Q: The target is the archaeal mRNA interferase RelE/StbE: MSYSLFISSECKKEIKKLTRKNVQLENILEKKIKDILENPTRFKPLRNELAGHYRVHIMTSFVLIFTVDLEERTVSLVHFSHHDDAYKR

The starting nanobody, numbered sequentially along its chain, is: QVQLVESGGGLVQAGGTLKLSCAASGSLSYNSTLAWYRQAPGKQRELVASIAGGFVKDYADSVKGRFTISKDNAENTLYLRMNSLKPEDTAVYYCKARIRRRGRAYNYWGQGTQVTVSS

A model of the two together, with the target as the first chain:
Amino acid sequence: MSYSLFISSECKKEIKKLTRKNVQLENILEKKIKDILENPTRFKPLRNELAGHYRVHIMTSFVLIFTVDLEERTVSLVHFSHHDDAYKR
Amino acid sequence: QVQLVESGGGLVQAGGTLKLSCAASGSLSYNSTLAWYRQAPGKQRELVASIAGGFVKDYADSVKGRFTISKDNAENTLYLRMNSLKPEDTAVYYCKARIRRRGRAYNYWGQGTQVTVSS
């Protein structure tokens, strides 16, 4: 069974901004998201106050944050940013 | 509170092309996955194609390379362009929106549009 995908409006804006003139990044991100949807539990979850959150790197320079709801079988994209900008938050 | 209305179905000869439309009344801007399903007589409803965030597309193996899903951001409308149609594609096609609001997921379905492909 495949997982359904949700993307927050903030994450959608971040993706649009960062991929606007970077087709390679857009393609790699799409492929990674499909990999996540195939089997989100193969990724290591974060711990403590971020339980249920996952972080993956895209092209070494970008970070994608997502959550997994096993019961609803959904993956939710929360944040996508350049690695340097991720530390400002 | 979201209504979905499909259009563009009809009778077409094998090898032909159709473009289905699904107009949404209501907001689809948040946390939505849009999809086309189909149901042939005597069969279970099956996923045909989906698009998440206007960006991540997926297709059933039986339609890959022939069908294209897309969304018009300005018109709040989902499309399915169907090329190289086969009699096996004959079905009622349904539009679906899965919307997440306040941590809950809601499913909305259209009423369907008939596609008939004659040999």
């Amino acid at each position: 069974m495949s997982y359904s995908l949700f993307i927050s409006s903030e994450c959608k804006k971040e993706i649009k901004k960062l991929t606007r003139k970077n087709v390679q990044l857009e393609n790699i991100l799409e492929k990674k998201i499909k990999d996540i949807l195939e089997n989100p539990t193969r990724f290591k979850p974060l711990r403590n106050e971020l339980a249920g959150h996952y972080r993956v790197h895209i092209m070494t320079s970008f970070v994608l944050i997502f959550t997994v709801d096993l019961e609803e079988r959904t993956v939710s994209l929360v944040h996508f940013s350049h690695h340097d900008d991720a530390y400002k938050r | 509170q979201v209504q979905l209305v499909e259009s563009g179905g009809g009778l077409v000869q094998a090898g032909g092309t159709l473009k289905l439309s699904c107009a949404a009344s209501g907001s689809l801007s948040y946390n939505s996955t849009l999809a086309w399903y189909r149901q042939a007589p005597g069969k279970q409803r099956e996923l045909v194609a989906s698009i998440a965030g206007g960006f991540v597309k997926d297709y059933a193996d039986s339609v890959k390379g022939r069908f294209t899903i897309s969304k018009d951001n300005a018109e709040n409308t989902l499309y399915l362009r169907m090329n190289s149609l086969k009699p096996e594609d004959t079905a009622v096609y349904y539009c679906k929106a899965r919307i997440r609001r306040r941590g809950r997921a809601y499913n909305y379905w259209g009423q369907g549009t008939q596609v008939t492909v004659s040999s």

A: All structures and binding effects here are computed, not measured.

Q: What is the net effect on binding when the starting nanobody takes T33N?

A: A predicted net gain. The starting design has no reliable placement on the target, so there are no old contacts to compare. The new N33, in CDR1, rests against target S4 and L5 and hydrogen bonds to the L5 backbone. Asparagine's amide reaches farther than threonine's hydroxyl, which may let it anchor to this strand. This design becomes the running best.

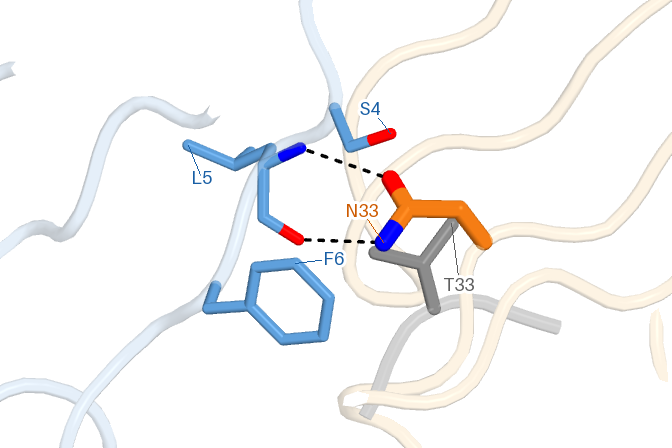
T33N beside target S4, L5 and F6, with the old side chain gray, the new one orange and target residues blue. Throughout, dashed lines are the polar contacts of just the one model drawn; the text follows the consensus of the predictions, so the two can differ.

Q: Does Y30F+F55Y make the nanobody bind better?

A: No, it is predicted to bind far worse, with no dependable pose. In CDR1, Y30 hydrogen bonds to the backbone of target I7 and S8 and touches I7 and K12. In CDR2, F55 lies against target helix residues E26, L29, E30 and I33. One ring loses a hydroxyl and the other gains one, and either change could be responsible.

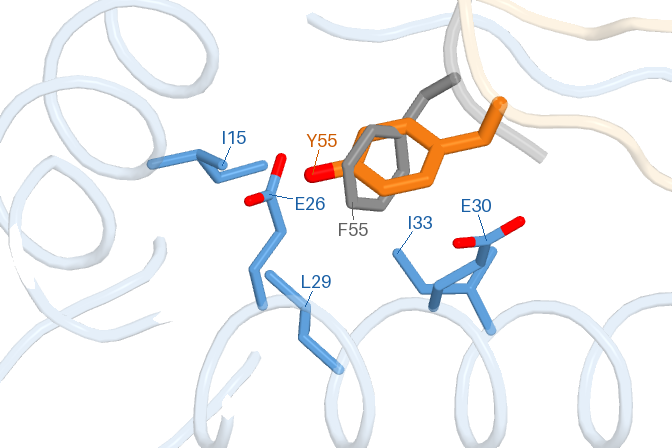
F55Y with target I15, E26, L29, E30 and I33.

Q: Tell me if D58G compromises binding.

A: Yes, modelled binding is severely compromised. D58 in CDR2 forms a salt bridge with target K34, though it also sits near the like-charged E38. With glycine, the nanobody has no clear placement. Removing the side chain while loosening the backbone may be too much at once.

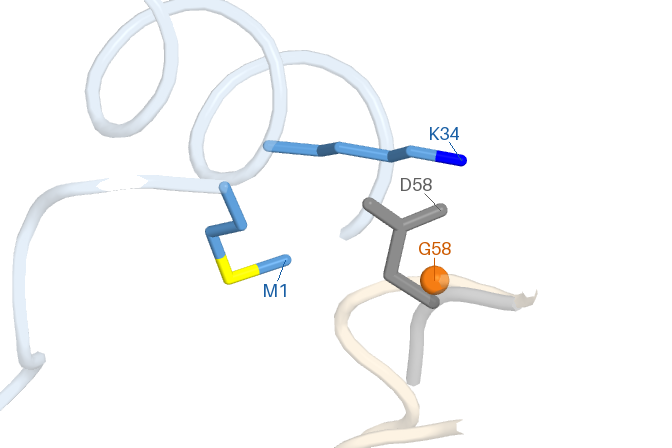
D58G with target M1 and K34.

Q: Suppose F55I were present. Would the nanobody become a poorer binder?

A: Yes, a much poorer one in the prediction, and its pose becomes uncertain. Isoleucine is still hydrophobic, but its shorter, branched shape probably cannot cover target E26, L29, E30 and I33 as the flat ring does.

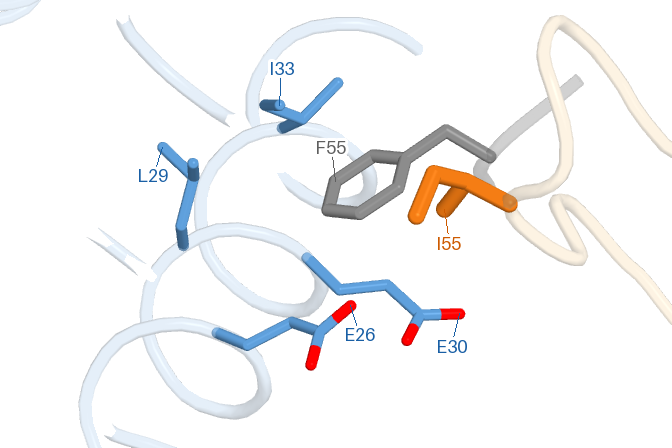
F55I with target E26, L29, E30 and I33.

Q: Does A52H+G103S give the target a stronger partner than the running best?

A: No, a far weaker one is expected, with no settled pose. A52 in CDR2 sits against target L5, while G103 in CDR3 only grazes target E72. A polar histidine ring may suit that leucine poorly, but its effect cannot be separated from the serine's.

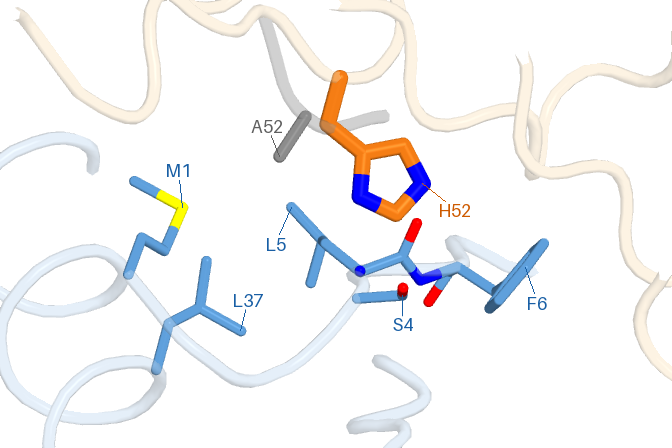
A52H with target M1, S4, L5, F6 and L37.

Q: Following G53S, how does the nanobody compare with the running best?

A: It is predicted to bind better. Glycine at this CDR2 position hardly reaches target L5 and I7, whereas serine packs against both and hydrogen bonds to the L5 backbone. A small polar side chain seems to fill a gap along the strand. Binder R100 also gains contact with target T74. G53S joins T33N in the running best.

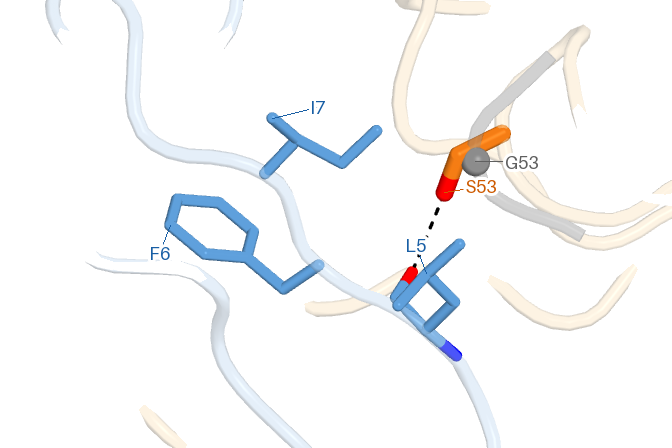
G53S with target L5, F6 and I7.

Q: What is the net effect of R104N?

A: A net loss in computed binding. R104 in CDR3 lies against target loop residue E72, which asparagine only brushes, and binder R100 loses its contact with target T74. Arginine's length and positive charge probably suit the glutamate better.

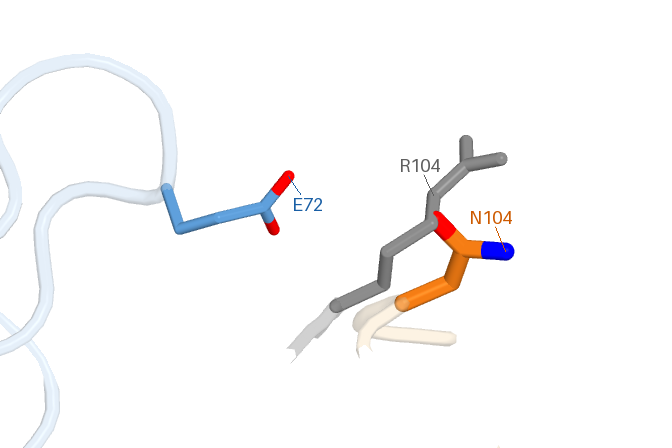
R104N with target E72.

Q: Does F55E improve binding?

A: No, predicted binding falls sharply, and no reliable pose remains. The ring's contacts include two hydrophobic target residues, L29 and I33, and two acidic ones, E26 and E30. A carboxylate is likely to pack badly against the first pair and repel the second.

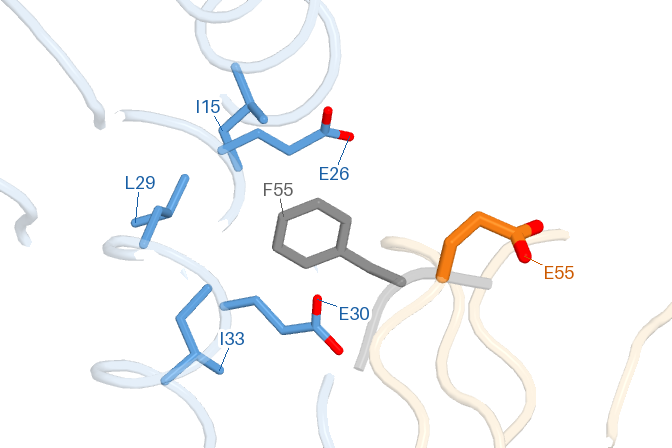
F55E with target I15, E26, L29, E30 and I33.

Q: Tell me whether N31H harms binding.

A: Yes, the predicted harm is large. N31 in CDR1 nestles against target F6 and I7 and hydrogen bonds to the I7 backbone. The histidine design cannot be placed with confidence. Histidine can also form hydrogen bonds, but its ring may not fit the geometry of this one.

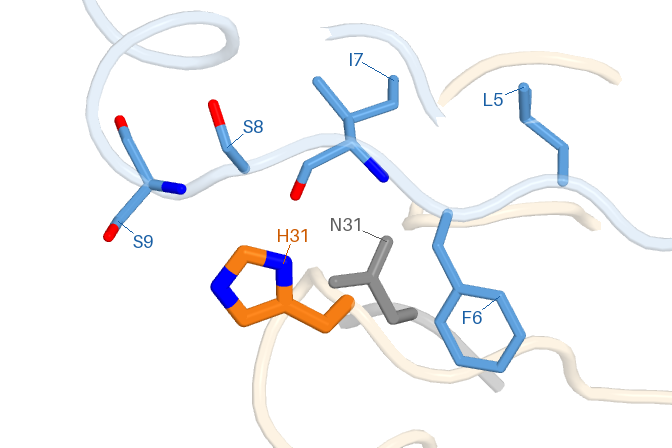
N31H with target L5, F6, I7, S8 and S9.

Q: Suppose the nanobody carried R98D. Would it be a poorer binder?

A: Yes, a far poorer one as modelled, lacking a definite pose. R98 in CDR3 hydrogen bonds to target S4 and the backbone of E72. Aspartate is much shorter, cannot donate hydrogen bonds as arginine does, and brings negative charge toward an acidic loop. Any of these could matter.

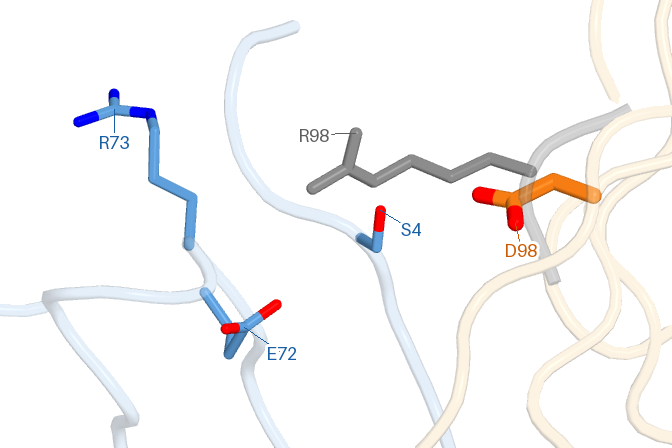
R98D with target S4, E72 and R73.

Q: Would S53N give the target a stronger partner?

A: No, a much weaker one is predicted, with its placement in doubt. Binder S53 fits against target L5 and I7 while bonding to the L5 backbone. Asparagine is also polar, so its extra bulk is the likelier problem.

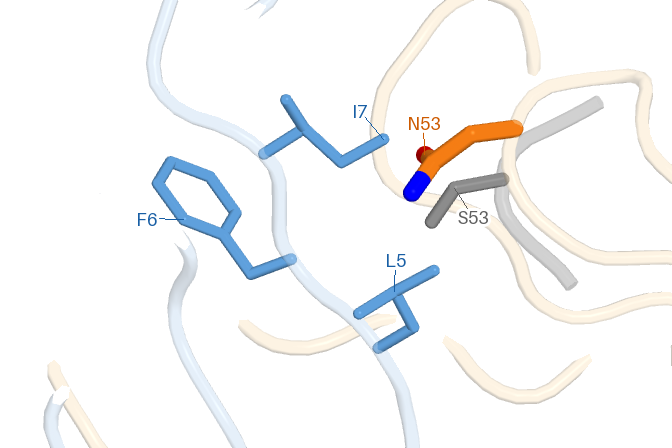
S53N with target L5, F6 and I7.

Q: After F55M+R104Y, how does binding compare with the running best?

A: It is computed to be far worse, with no trustworthy pose. Flexible methionine replaces the ring on the target helix, and neutral tyrosine replaces the arginine beside target E72. Earlier designs show both positions to be sensitive, so both may contribute.

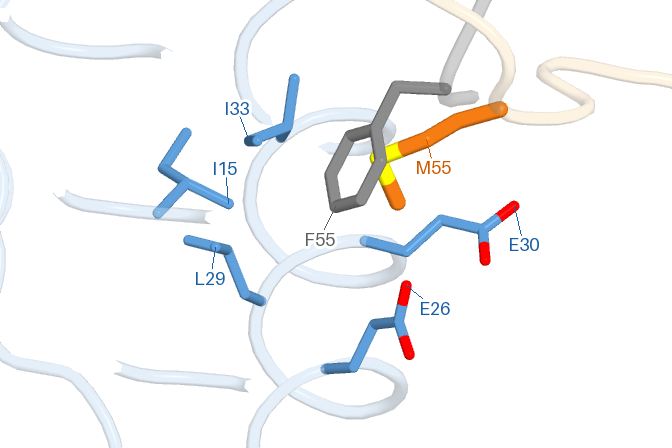
F55M with target I15, E26, L29, E30 and I33.

Q: What net effect does Y30D+A52L have?

A: A net gain in predicted binding. In the running best, Y30 bonds to the backbone of target I7 and S9 and touches I7 and K12. D30 keeps only K12, adding a backbone hydrogen bond to it. L52 contacts target L5 as alanine does, but offers more hydrophobic surface.

Elsewhere, binder S53 gains a backbone hydrogen bond to target K12, and binder V56 reaches target L5. Binder D58 loses both its salt bridge to target K34 and its closeness to E38, and binder R100 leaves target T74. An acid near the lysine and fuller leucine packing could each help, but neither is tested alone. Both replacements are kept.

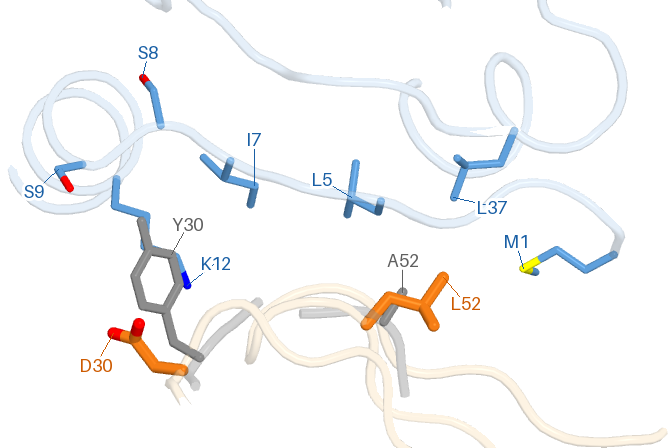
Y30D+A52L with target residues including L5, I7, S9 and K12.

Q: Does N31L+S53M make it bind better?

A: No, it is expected to bind far worse, and no clear pose emerges. Binder N31 and S53 hydrogen bond to the backbone of target I7 and L5, respectively. Nonpolar side chains cannot stand in for those bonds, and methionine may also crowd the strand, though the share of each replacement is unknown.

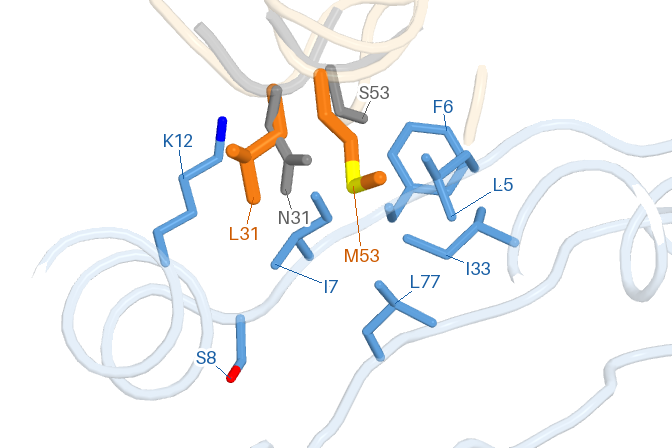
N31L+S53M with target residues including L5, F6, I7 and K12.

Q: Tell me if G103H compromises binding.

A: No, predicted binding stays about the same. Histidine, like glycine, only skims target E72, suggesting that this position lies at the fringe of the interface. The running best keeps glycine.

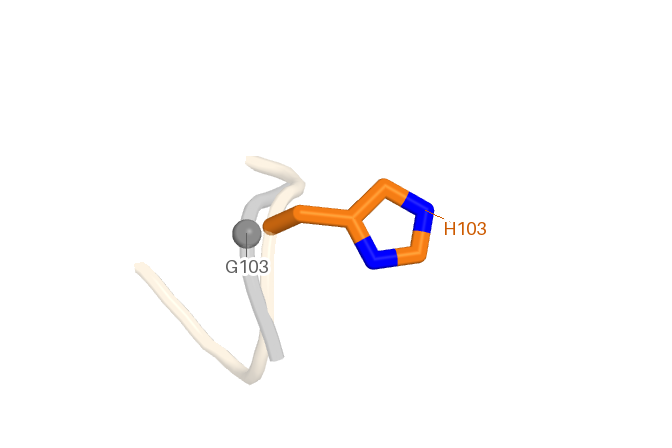
G103H, with no target residue near enough to be drawn.

Q: Suppose I99M+A105V were present. Would that make a poorer binder?

A: No, a better one by prediction. Both positions are in CDR3. I99 has no steady target contact, while M99 lightly touches target F6. V105 retains alanine's backbone hydrogen bond to target E72 and adds packing against F6. Binder N33 also gains packing against target L5, whereas D30 loses its packing on target K12 and R98 its bond to the target E72 backbone. Covering the F6 ring with nonpolar side chains plausibly outweighs those losses. The pair shares the credit and is carried forward.

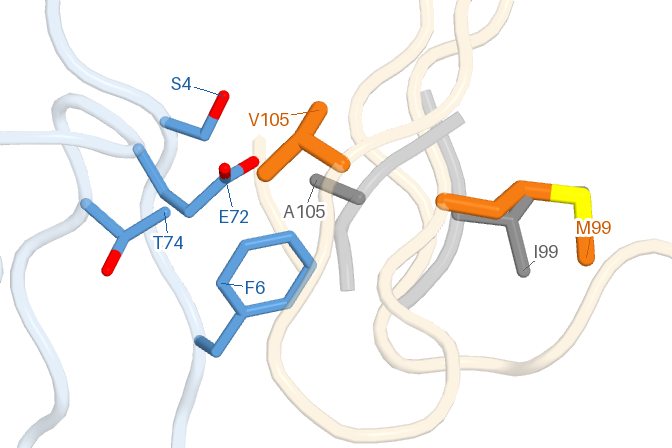
I99M+A105V with target S4, F6, E72 and T74.

Q: Does V56A+G103A give the target a stronger partner than the running best?

A: No, a weaker one is predicted. V56 in CDR2 packs against target L5, E30, I33 and K34, while alanine makes only faint contact with L5 and E30. Binder position 103 goes from grazing target D69 and E72 to grazing E72 alone. Lost valine packing is the likelier cause, though it is not isolated.

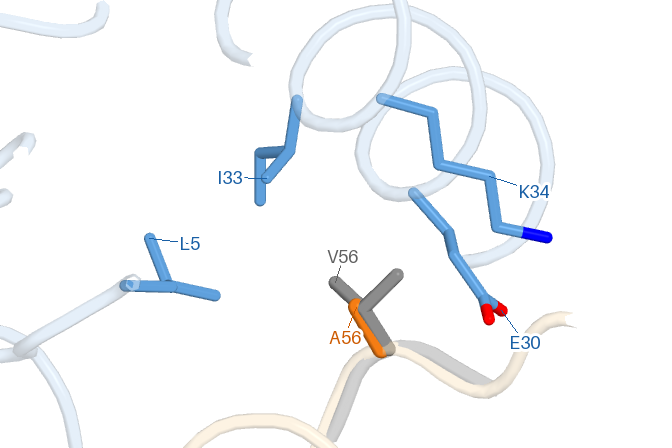
V56A with target L5, E30, I33 and K34.

Q: Following V56I+D58T, how does the nanobody compare with the running best?

A: Its modelled binding is worse. I56 keeps valine's target partners, but T58 gives up aspartate's contact with target K34. Binder F55 gains target I7 while losing E26 and L29, and binder S53 stops packing against target L5. The larger isoleucine may nudge CDR2 out of place, or the missing lysine contact may matter. Neither replacement is kept.

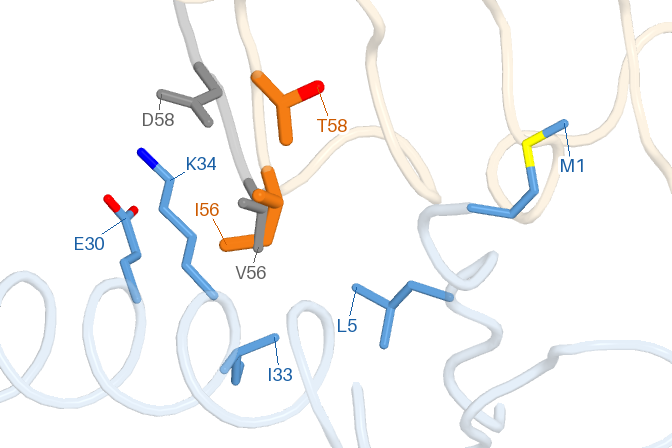
V56I+D58T with target M1, L5, E30, I33 and K34.

Q: Which design is best overall?

A: The one carrying Y30D+T33N+A52L+G53S+I99M+A105V. It has a confidently modelled interface and is predicted to bind far better than the start.

Its sequence is: QVQLVESGGGLVQAGGTLKLSCAASGSLSDNSNLAWYRQAPGKQRELVASILSGFVKDYADSVKGRFTISKDNAENTLYLRMNSLKPEDTAVYYCKARMRRRGRVYNYWGQGTQVTVSS

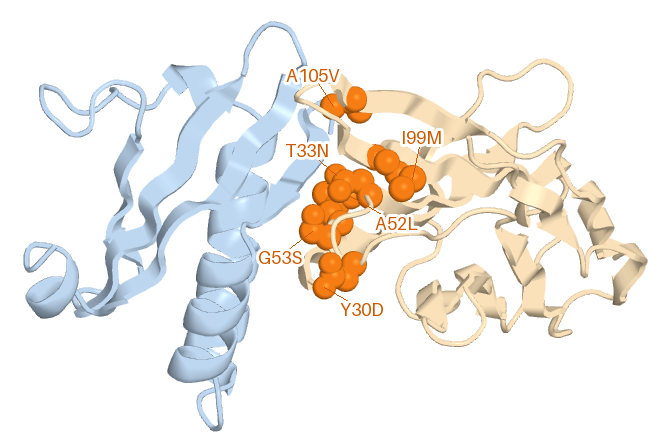
The whole final complex, with the target pale blue, the binder pale orange and side chains that differ from the start as orange spheres.

Q: What does this target want from a binder?

A: The predictions favor compact polar side chains that hydrogen bond to the target strand's backbone at L5 and I7, supplied by binder N31, N33 and S53. Around them, they favor nonpolar cover, with L52 on target L5 and V105 on target F6, plus an acidic D30, which forms a salt bridge with target K12 in the final design. Evidence for those three comes only from paired replacements.

Against the target helix, the preference is for the plain aromatic ring of F55, the modest hydrophobic bulk of V56, and D58 beside target K34. In CDR3, it is for long, basic side chains, with R98 at target S4 and R104 at target E72.

The predictions argue against bulkier residues at binder positions 31 and 53, isoleucine or an acid at 55, glycine at 58, and trading R98 or R104 for a short acidic or neutral side chain.